Mutating a nanobody against a bacterial DUF4258 domain-containing protein

The target is a DUF4258 domain-containing protein from bacteria, possibly just one domain of it, with this sequence: MPILSLKSARSKIREILQGGHSTVFPTVHCKERMIERNVQMDDLLHLLFWGTVEHGQELDDKAQNIFRVTGGDIEGEPLIVVVQIVIEDNRLNCISVF

The starting nanobody, numbered straight along its chain rather than by an antibody scheme, is: DVQLQESGGGSVQAGGSLTLSCTASGLDARYYRMGWYRQAPGKERELIATIYYNGIIMYKDSVQGRFIITRDNTGDNTKSTVTLQMNRLKPEDTAVYYCNTRNFRTGVSTWGQGTRVTVSS

Structure prediction before any mutation:
């Protein structure tokens, strides 16, 4: 699998958001975290569109294209999502929010 | 400006079905969630079904399994039509149903005028 740079990941995330048809998948854990934080899907999509992309914190995150996207929800409150970019499926797996 | 055109609704006996439709124009469909809220007399407006351009669908628990939302966008993404198929209707589904769009980049919403649905026992 190609390993994405931060710049390519930023661009790919926006491309995936615009691709339609089942492209953003929150995990069960991510959905539970969203409920705990009172985060709506609109807030998650807002963050994915505008946020700053950083490498994930674990050693294997680069090989799996796992990134942290940092920014705010629609109301401007701080929000972070851990997301995996699955290039071959044109898909984002949202792993957790903070 | 986003323009909404709603259709459907009416009266039906419990157990029956109705279909609501809403067409949004004057937008870039890629950045909008679409769906329905409903408001029963004396109650607050509540979100019951949403569908995003990327295919994410969410339902309120009380309609899950009975209501089906679908979305069709024009190829140039300047129009988006959502359809709400409401099956096995119950008297507690009686409400005014409002089509809603929301731009997830900006938070700006547009509301339809509302469509009455009445379900008799």
């Amino acid at each position: 699998m190609p390993i994405l740079s931060l710049k390519s990941a930023r661009s790919k995330i926006r491309e995936i958001l615009q691709g339609g048809h089942s492209t953003v998948f929150p995990t069960v854990h991510c959905k539970e975290r969203m409920i705990e934080r009172n985060v709506q899907m609109d807030d998650l999509l807002h963050l994915l569109f505008w946020g700053t992309v950083e490498h994930g914190q674990e050693l294997d995150d680069k090989a799996q294209n796992i990134f942290r996207v940092t920014g705010g929800d629609i109301e401007g409150e701080p929000l972070i999502v851990v997301v995996q970019i699955v290039i071959e499926d044109n898909r984002l797996n949202c792993i957790s929010v903070f | 400006d986003v323009q909404l055109q709603e259709s459907g609704g009416g009266s039906v006996q419990a157990g029956g079905s109705l279909t609501l439709s809403c067409t949004a124009s004057g937008l870039d469909a890629r950045y909008y969630r679409m769906g329905w809220y409903r408001q029963a007399p004396g109650k607050e407006r509540e979100l019951i079904a949403t569908i995003y351009y990327n295919g994410i669908i969410m339902y309120k628990d009380s309609v899950q399994g009975r209501f089906i939302i679908t979305r069709d966008n024009t190829g140039d993404n300047t129009k988006s039509t959502v359809t709400l198929q409401m099956n096995r209707l119950k008297p507690e589904d009686t409400a005014v149903y409002y089509c809603n769009t929301r731009n997830f980049r900006t938070g700006v919403s547009t509301w339809g005028q509302g469509t009455r649905v009445t379900v008799s026992s």

All the structures and effects on binding that follow are computed, and none comes from a laboratory measurement.

1. We begin with the starting nanobody as the reference, and put phenylalanine in place of Tyr53, a CDR2 residue that rests against the target's Gly20. Computed binding goes down, and the model can no longer place the binder with confidence. Only a hydroxyl has gone, and it had no evident hydrogen bond, so the contacts leave this result unexplained. We keep the reference.

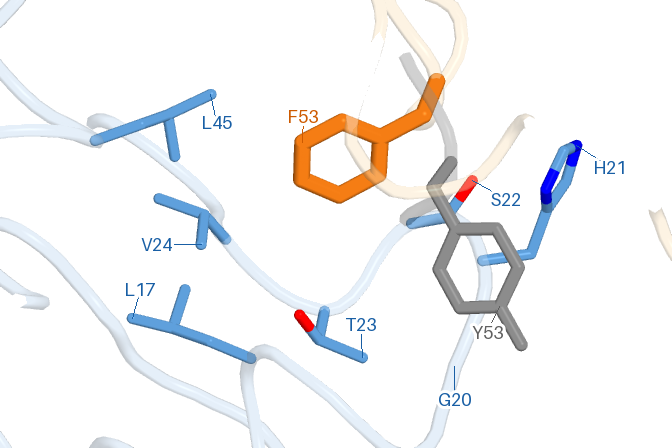
Phenylalanine in place of Tyr53 near the target's Gly20, His21 and Ser22, with the old side chain gray, the new one orange and the target's residues blue. Here and below, any dashes link polar atoms that lie close in one sampled model; the text goes by what most predictions agree on, which may be fewer bonds.

2. Now we move to CDR1, with phenylalanine in place of Tyr31, which lies against Gln18 on a target helix and hydrogen-bonds to it. The mutation is predicted to be tolerated, with essentially no change. The new ring still leans on Gln18, though the hydrogen bond is gone, which suggests that the ring matters more here than the hydroxyl. With nothing gained, tyrosine stays.

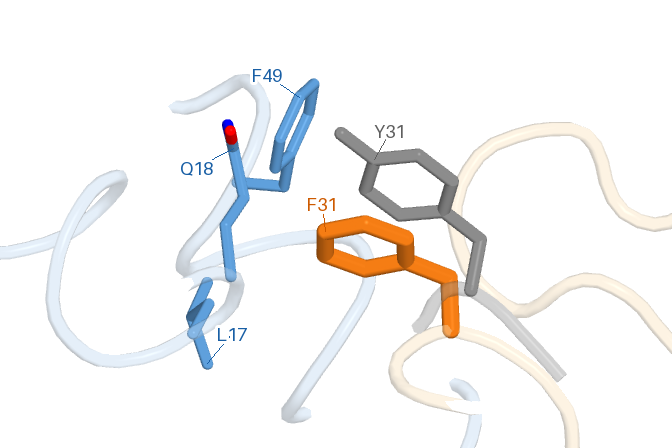
Phenylalanine in place of Tyr31, beside the target's Leu17, Gln18 and Phe49.

3. This design has lysine in place of Tyr31 and, in CDR3, tyrosine in place of Arg105 and leucine in place of Gly107. Tyr31 is the partner of the target's Gln18. Arg105 lies on the target's Phe49 and Trp50, its backbone hydrogen-bonding to His46 and Trp50, while Gly107 just grazes Ile74. The combination is predicted to be severely damaging, and no reliable complex emerges. Losing the ring at 31 or crowding CDR3 could be responsible, but we cannot separate them. None of these mutations is kept.

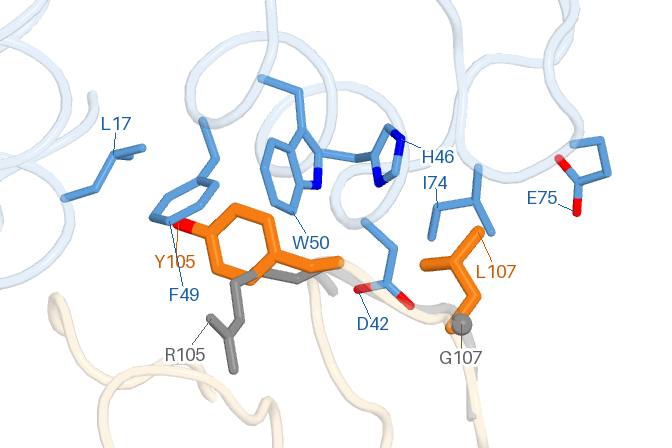
Tyrosine in place of Arg105 and leucine in place of Gly107, overlaid on the reference pose near the target's His46, Phe49, Trp50 and Ile74.

4. Here we have tyrosine in place of Arg30, tryptophan in place of Tyr31 and phenylalanine in place of Tyr52. The CDR1 pair both touch the target's Gln18. Tyr52, in CDR2, nestles against the target's Met41, Asp42 and Leu45, and hydrogen-bonds to both the side chain and the backbone of Asp42. Computed binding goes down sharply, leaving the binder's position uncertain. New bulk in CDR1 and the missing hydroxyl at 52 are both plausible causes, and the reference stands.

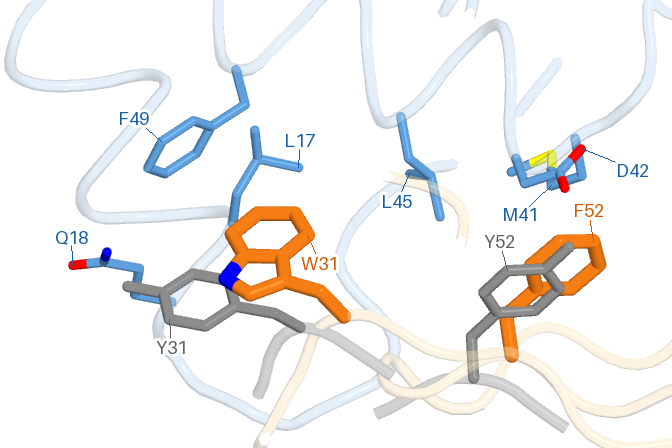
Phenylalanine in place of Tyr52 and tryptophan in place of Tyr31, with the target's Gln18, Met41, Asp42 and Leu45.

5. Next comes serine in place of Gly55, a CDR2 residue that only brushes the target's His21. The design is far less likely to bind, by the model, and has no dependable pose. So faint a contact hardly explains this. Glycine can adopt backbone angles that other residues find costly, and the CDR2 turn may need them. We keep the glycine.

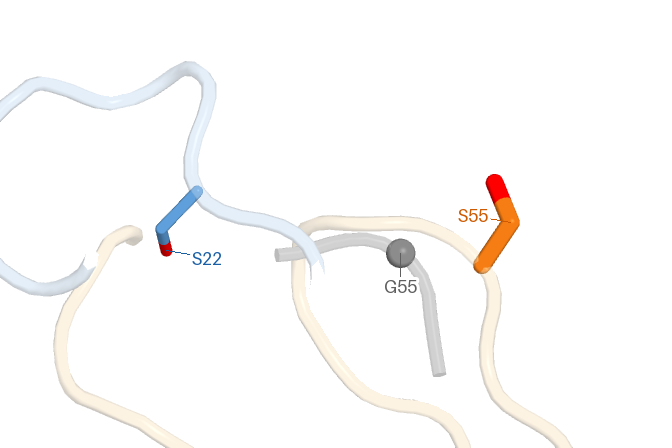
Serine in place of Gly55, near the target's Ser22.

6. Now we take phenylalanine in place of Tyr52 by itself, at the position that meets the target's Met41, Asp42 and Leu45. This is computed to be strongly unfavorable, with no trustworthy docking. The ring survives but the hydroxyl does not, so the hydrogen bonding to Asp42 is probably what matters. This mutation alone could account for the outcome of design 4, and Tyr52 stays.

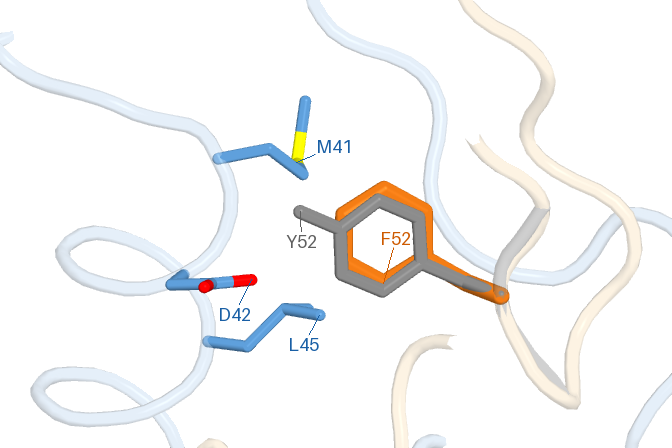
Phenylalanine in place of Tyr52, laid onto the reference pose beside the target's Met41, Asp42 and Leu45.

7. Farther along CDR2, we put glutamine in place of Met58, which makes only glancing contact with the target's Met41. The mutation is predicted to strengthen binding. Yet the glutamine holds no persistent contact with the target, so the contacts do not tell us why. Perhaps a polar amide suits this edge of the interface better than a greasy side chain. This design becomes the reference, and Gln58 is carried forward.

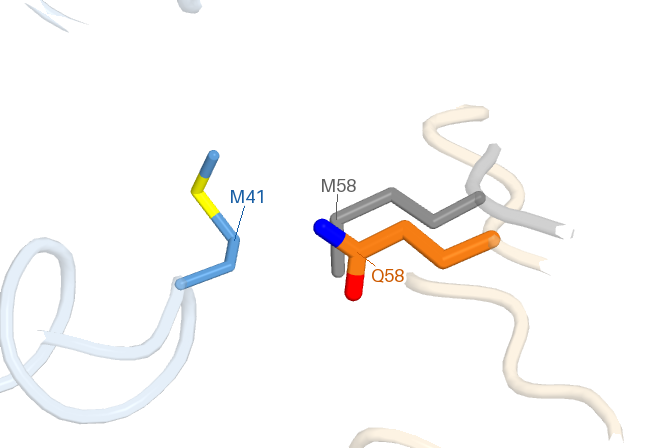
Glutamine in place of Met58, next to the target's Met41.

8. We return to the CDR2 turn with tyrosine in place of Gly55, at the fringe of the target's His21. Binding is predicted to weaken greatly, and the model settles on no convincing arrangement. A large ring thus fares like the small serine, which points to a need for glycine's backbone freedom, or to a spot with no room for any side chain. The reference is unchanged.

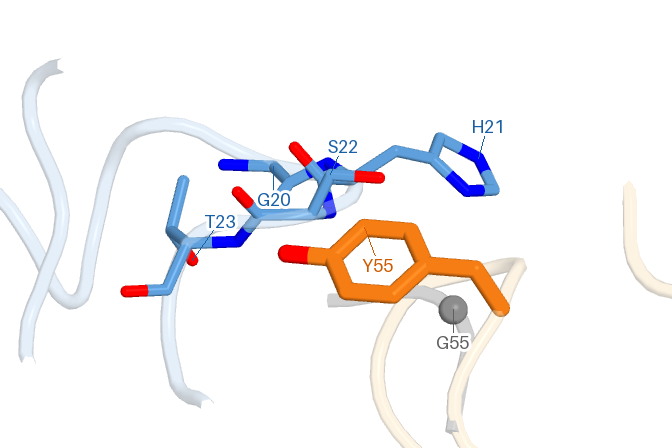
Tyrosine in place of Gly55, superimposed on the reference pose near the target's Gly20, His21, Ser22 and Thr23.

9. Consider glutamate in place of Arg30, the CDR1 residue whose side chain rests on the target's Gln18. Computed binding goes down steeply, and the complex becomes uncertain. No salt bridge is broken, so the local contact explains little. Reversing the charge may make the binder less suited to a target face bearing Asp42 and Glu75, or it may disturb CDR1 itself. Arginine stays.

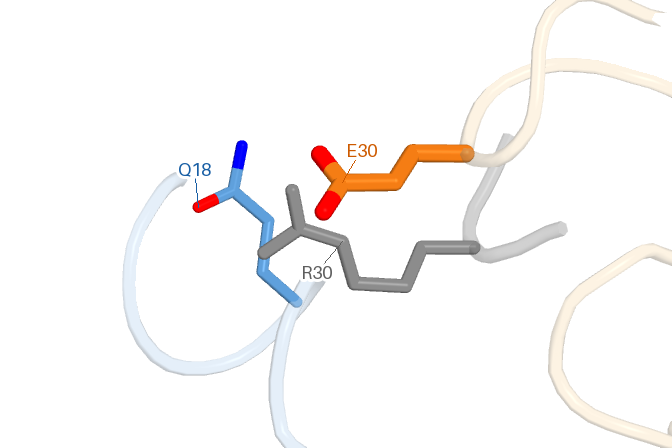
Glutamate in place of Arg30, beside the target's Gln18.

10. This design combines isoleucine in place of Arg33, tryptophan in place of Tyr52 and valine in place of Gly55. Arg33, in CDR1, forms a salt bridge with the target's Asp42. Tyr52 hydrogen-bonds to that same aspartate while touching Met41 and Leu45, and Gly55 skims the target's His21. The set is predicted to be highly damaging, with no credible binding mode. It removes a charge, a hydroxyl and the turn's glycine together, and any of those losses might be enough. We keep the reference.

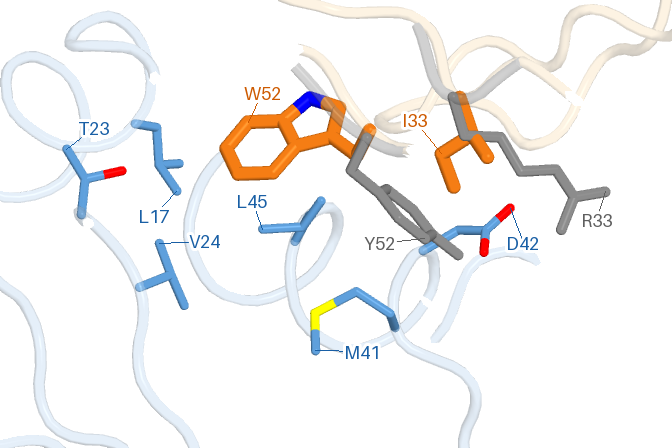
Tryptophan in place of Tyr52 and isoleucine in place of Arg33, overlaid on the reference pose with the target's Met41, Asp42 and Leu45.

11. In CDR3, we try phenylalanine in place of Arg102, which forms salt bridges with the target's Asp42 and Glu75 and lies against Ile74. The design is much less likely to bind, by the model, which cannot dock it reliably. A phenyl ring might cover the isoleucine, but it offers the carboxylates nothing, so the positive charge seems to be what this acidic patch needs. Arg102 remains.

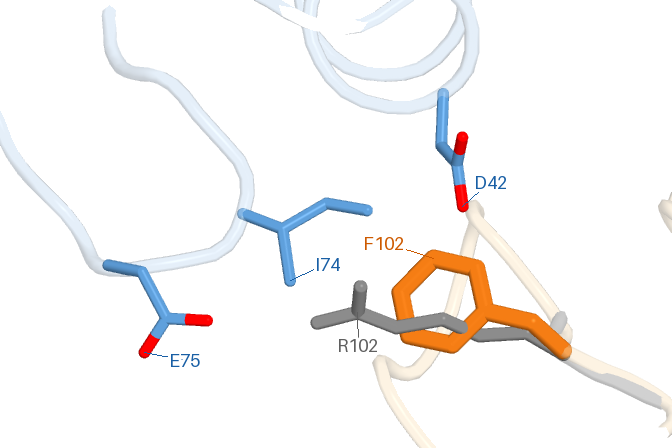
Phenylalanine in place of Arg102, facing the target's Asp42, Ile74 and Glu75.

12. Now we have glycine in place of Asn54, methionine back in place of Gln58, and alanine in place of Arg105. Asn54, in CDR2, pairs backbone to backbone with the target's Ser22, and Gln58 has no lasting partner. Arg105 covers the target's Phe49 and Trp50, with backbone hydrogen bonds to His46 and Trp50. The result is computed to be very unfavorable, and the pose is in doubt. Alanine cannot cover those rings, glycine may loosen CDR2, and the methionine undoes a predicted gain. We cannot divide the blame, and the reference holds.

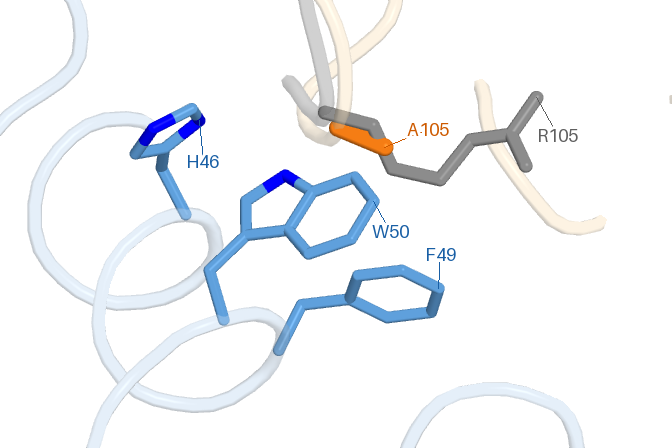
Alanine in place of Arg105, opposite the target's His46, Phe49 and Trp50.

13. Here the mutations are phenylalanine in place of Tyr31, histidine in place of Arg33 and isoleucine in place of Thr106. In the current reference, Tyr31 touches the target's Phe49 as well as Gln18, Arg33 pairs with Asp42, and Thr106, in CDR3, scarcely reaches the target's His46. Computed binding goes down a long way, with no well-defined complex. Phe31 was tolerated earlier, so suspicion falls on the other mutations. Histidine, short and mostly uncharged, would be a poor partner for Asp42, though it is not tested alone. Nothing is carried forward.

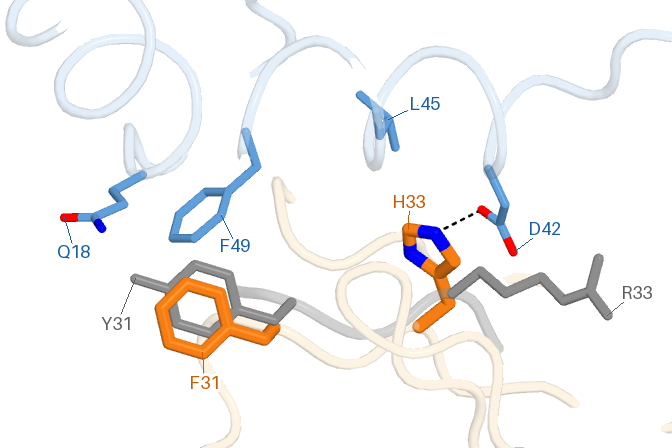
Phenylalanine in place of Tyr31 and histidine in place of Arg33, with the target's Gln18, Asp42, Leu45 and Phe49.

14. We next put aspartate in place of Arg30, lysine in place of Arg33 and lysine in place of Arg105. On the target, these arginines meet Gln18, Asp42, and the patch of His46, Phe49 and Trp50, respectively. Together the mutations are predicted to weaken binding severely, and the model loses confidence in the pose. The lysines keep their charge but lack arginine's flat guanidinium group. Still, an acid at 30 was already costly in design 9, so we cannot conclude that either lysine is at fault. The reference stays.

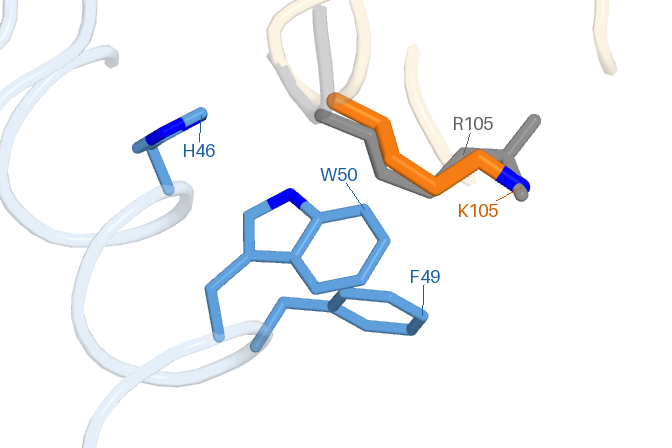
Lysine in place of Arg105, against the target's His46, Phe49 and Trp50.

15. Back in CDR2, we put isoleucine in place of Tyr53, the ring that sits on the target's Gly20. This is predicted to be strongly advantageous. The isoleucine rests against the target's His21, and the whole binder shifts. Arg30 leaves the target's Gln18 and forms a backbone-to-backbone hydrogen bond with His21. Tyr31 moves its hydrogen bond from the side chain of Gln18 to its backbone and settles onto Gly20, while Tyr52 lets go of the target's Leu45. Since phenylalanine brought no such benefit, a smaller side chain probably lets the loops seat better. This design is the new reference.

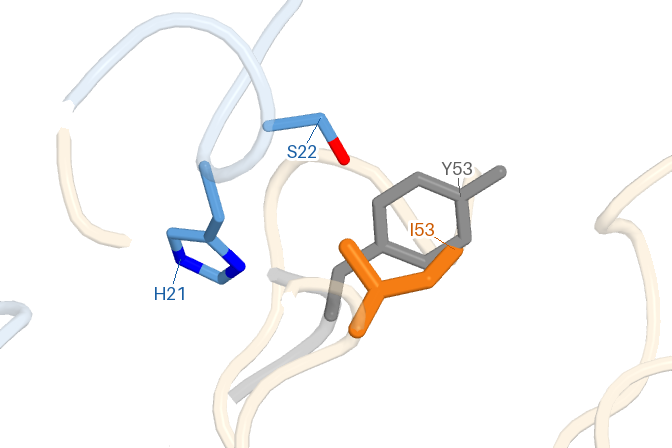
Isoleucine in place of Tyr53 near the target's His21 and Ser22, with the earlier binder laid onto the new pose.

16. Now take methionine in place of Ile56, a CDR2 residue lying against the target's Pro26 and Met41. The mutation is computed to be about neutral. The longer, flexible side chain keeps Met41 and trades Pro26 for the target's Met34, while the binder's Asn54 loses a hydrogen bond to the backbone of the target's Val24. Gains and losses appear to cancel, so we keep the reference with Ile56.

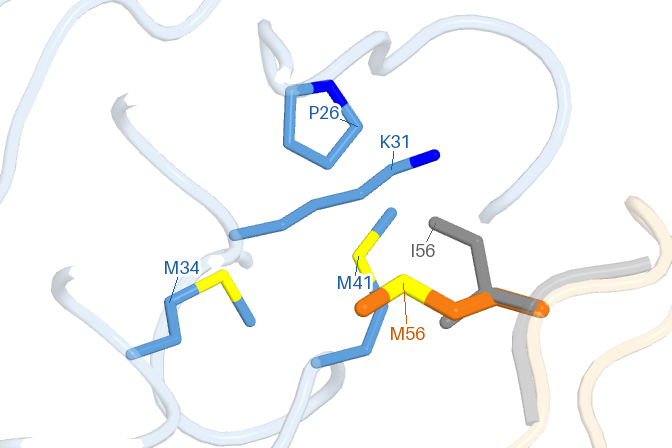
Methionine in place of Ile56, among the target's Pro26, Lys31, Met34 and Met41.

17. This design has asparagine in place of Ile53, methionine in place of Ile56 and phenylalanine in place of Asn103. Ile53 touches the target's His21, Ile56 touches Pro26 and Met41, and Asn103, in CDR3, only grazes the target's Ile74. Computed binding goes up. Asn53 stays against His21 and adds a hydrogen bond to it from its own backbone. Met56 reaches the target's Lys31, Met34 and Met41, while Phe103 finds no stable partner. Elsewhere, the backbone of Tyr31 bonds to His21, Tyr52 and Gln58 bond to the target's Gln40, and the binder's Phe104 leaves Gly20 and His21. The richer hydrogen bonding may explain the gain, but no single mutation can take the credit, and Met56 alone was neutral. All are carried forward.

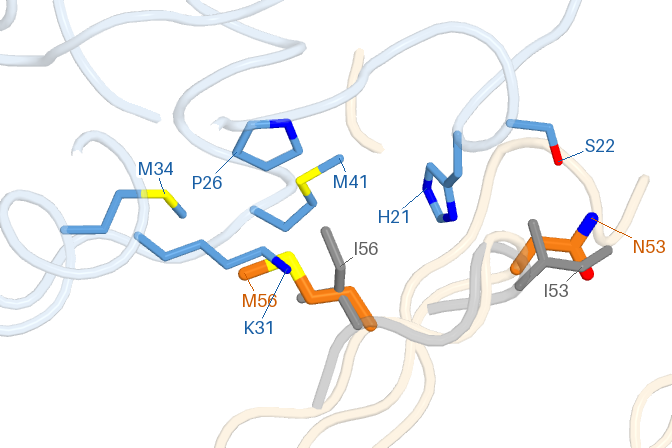
Methionine in place of Ile56 and asparagine in place of Ile53, with the target's His21, Pro26, Lys31, Met34 and Met41.

Design 17 is the best overall, with a confidently modelled interface and far better predicted binding than the start. It carries Asn53, Met56, Gln58 and Phe103, and its sequence is: DVQLQESGGGSVQAGGSLTLSCTASGLDARYYRMGWYRQAPGKERELIATIYNNGMIQYKDSVQGRFIITRDNTGDNTKSTVTLQMNRLKPEDTAVYYCNTRFFRTGVSTWGQGTRVTVSS

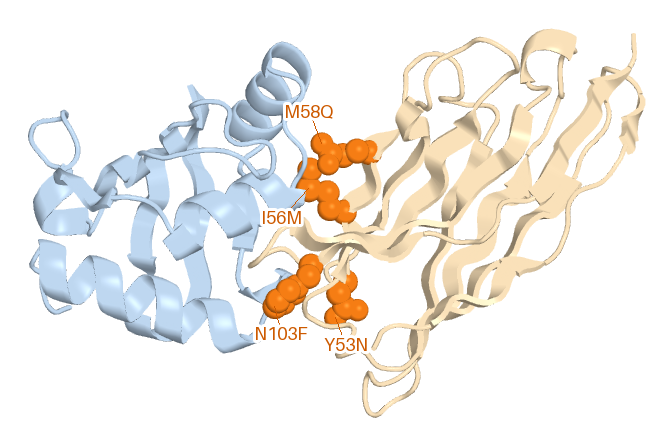
The whole final complex, with the target pale blue, the binder pale orange and the side chains that differ from the start as orange spheres.

So what does this target want? The predictions favor positive charge and hydrogen-bond donors around its Asp42. The binder's Arg33 and Arg102 form salt bridges there, Arg102 also reaching Asp43 and Glu75, and position 52 needs tyrosine with its hydroxyl. Beside that center, the binder's Phe104 and Arg105 lie along the target helix bearing Leu45, His46, Phe49 and Trp50, combining broad side chains with backbone hydrogen bonds. The support for Arg33 and Arg105 comes from contacts and combined mutations, and for Phe104 from contacts alone.

Around the target's Gln18, Gly20 and His21, the predictions favor an aromatic ring at binder position 31 and a compact, nonaromatic residue at 53. They accept isoleucine or methionine at 56, against the target's Met41, and prefer glutamine at 58, which ends up bonded to the target's Gln40. What they advise against is an acid at 30, a side chain at 55, a phenyl ring in place of Arg102, and the loss of the Tyr52 hydroxyl.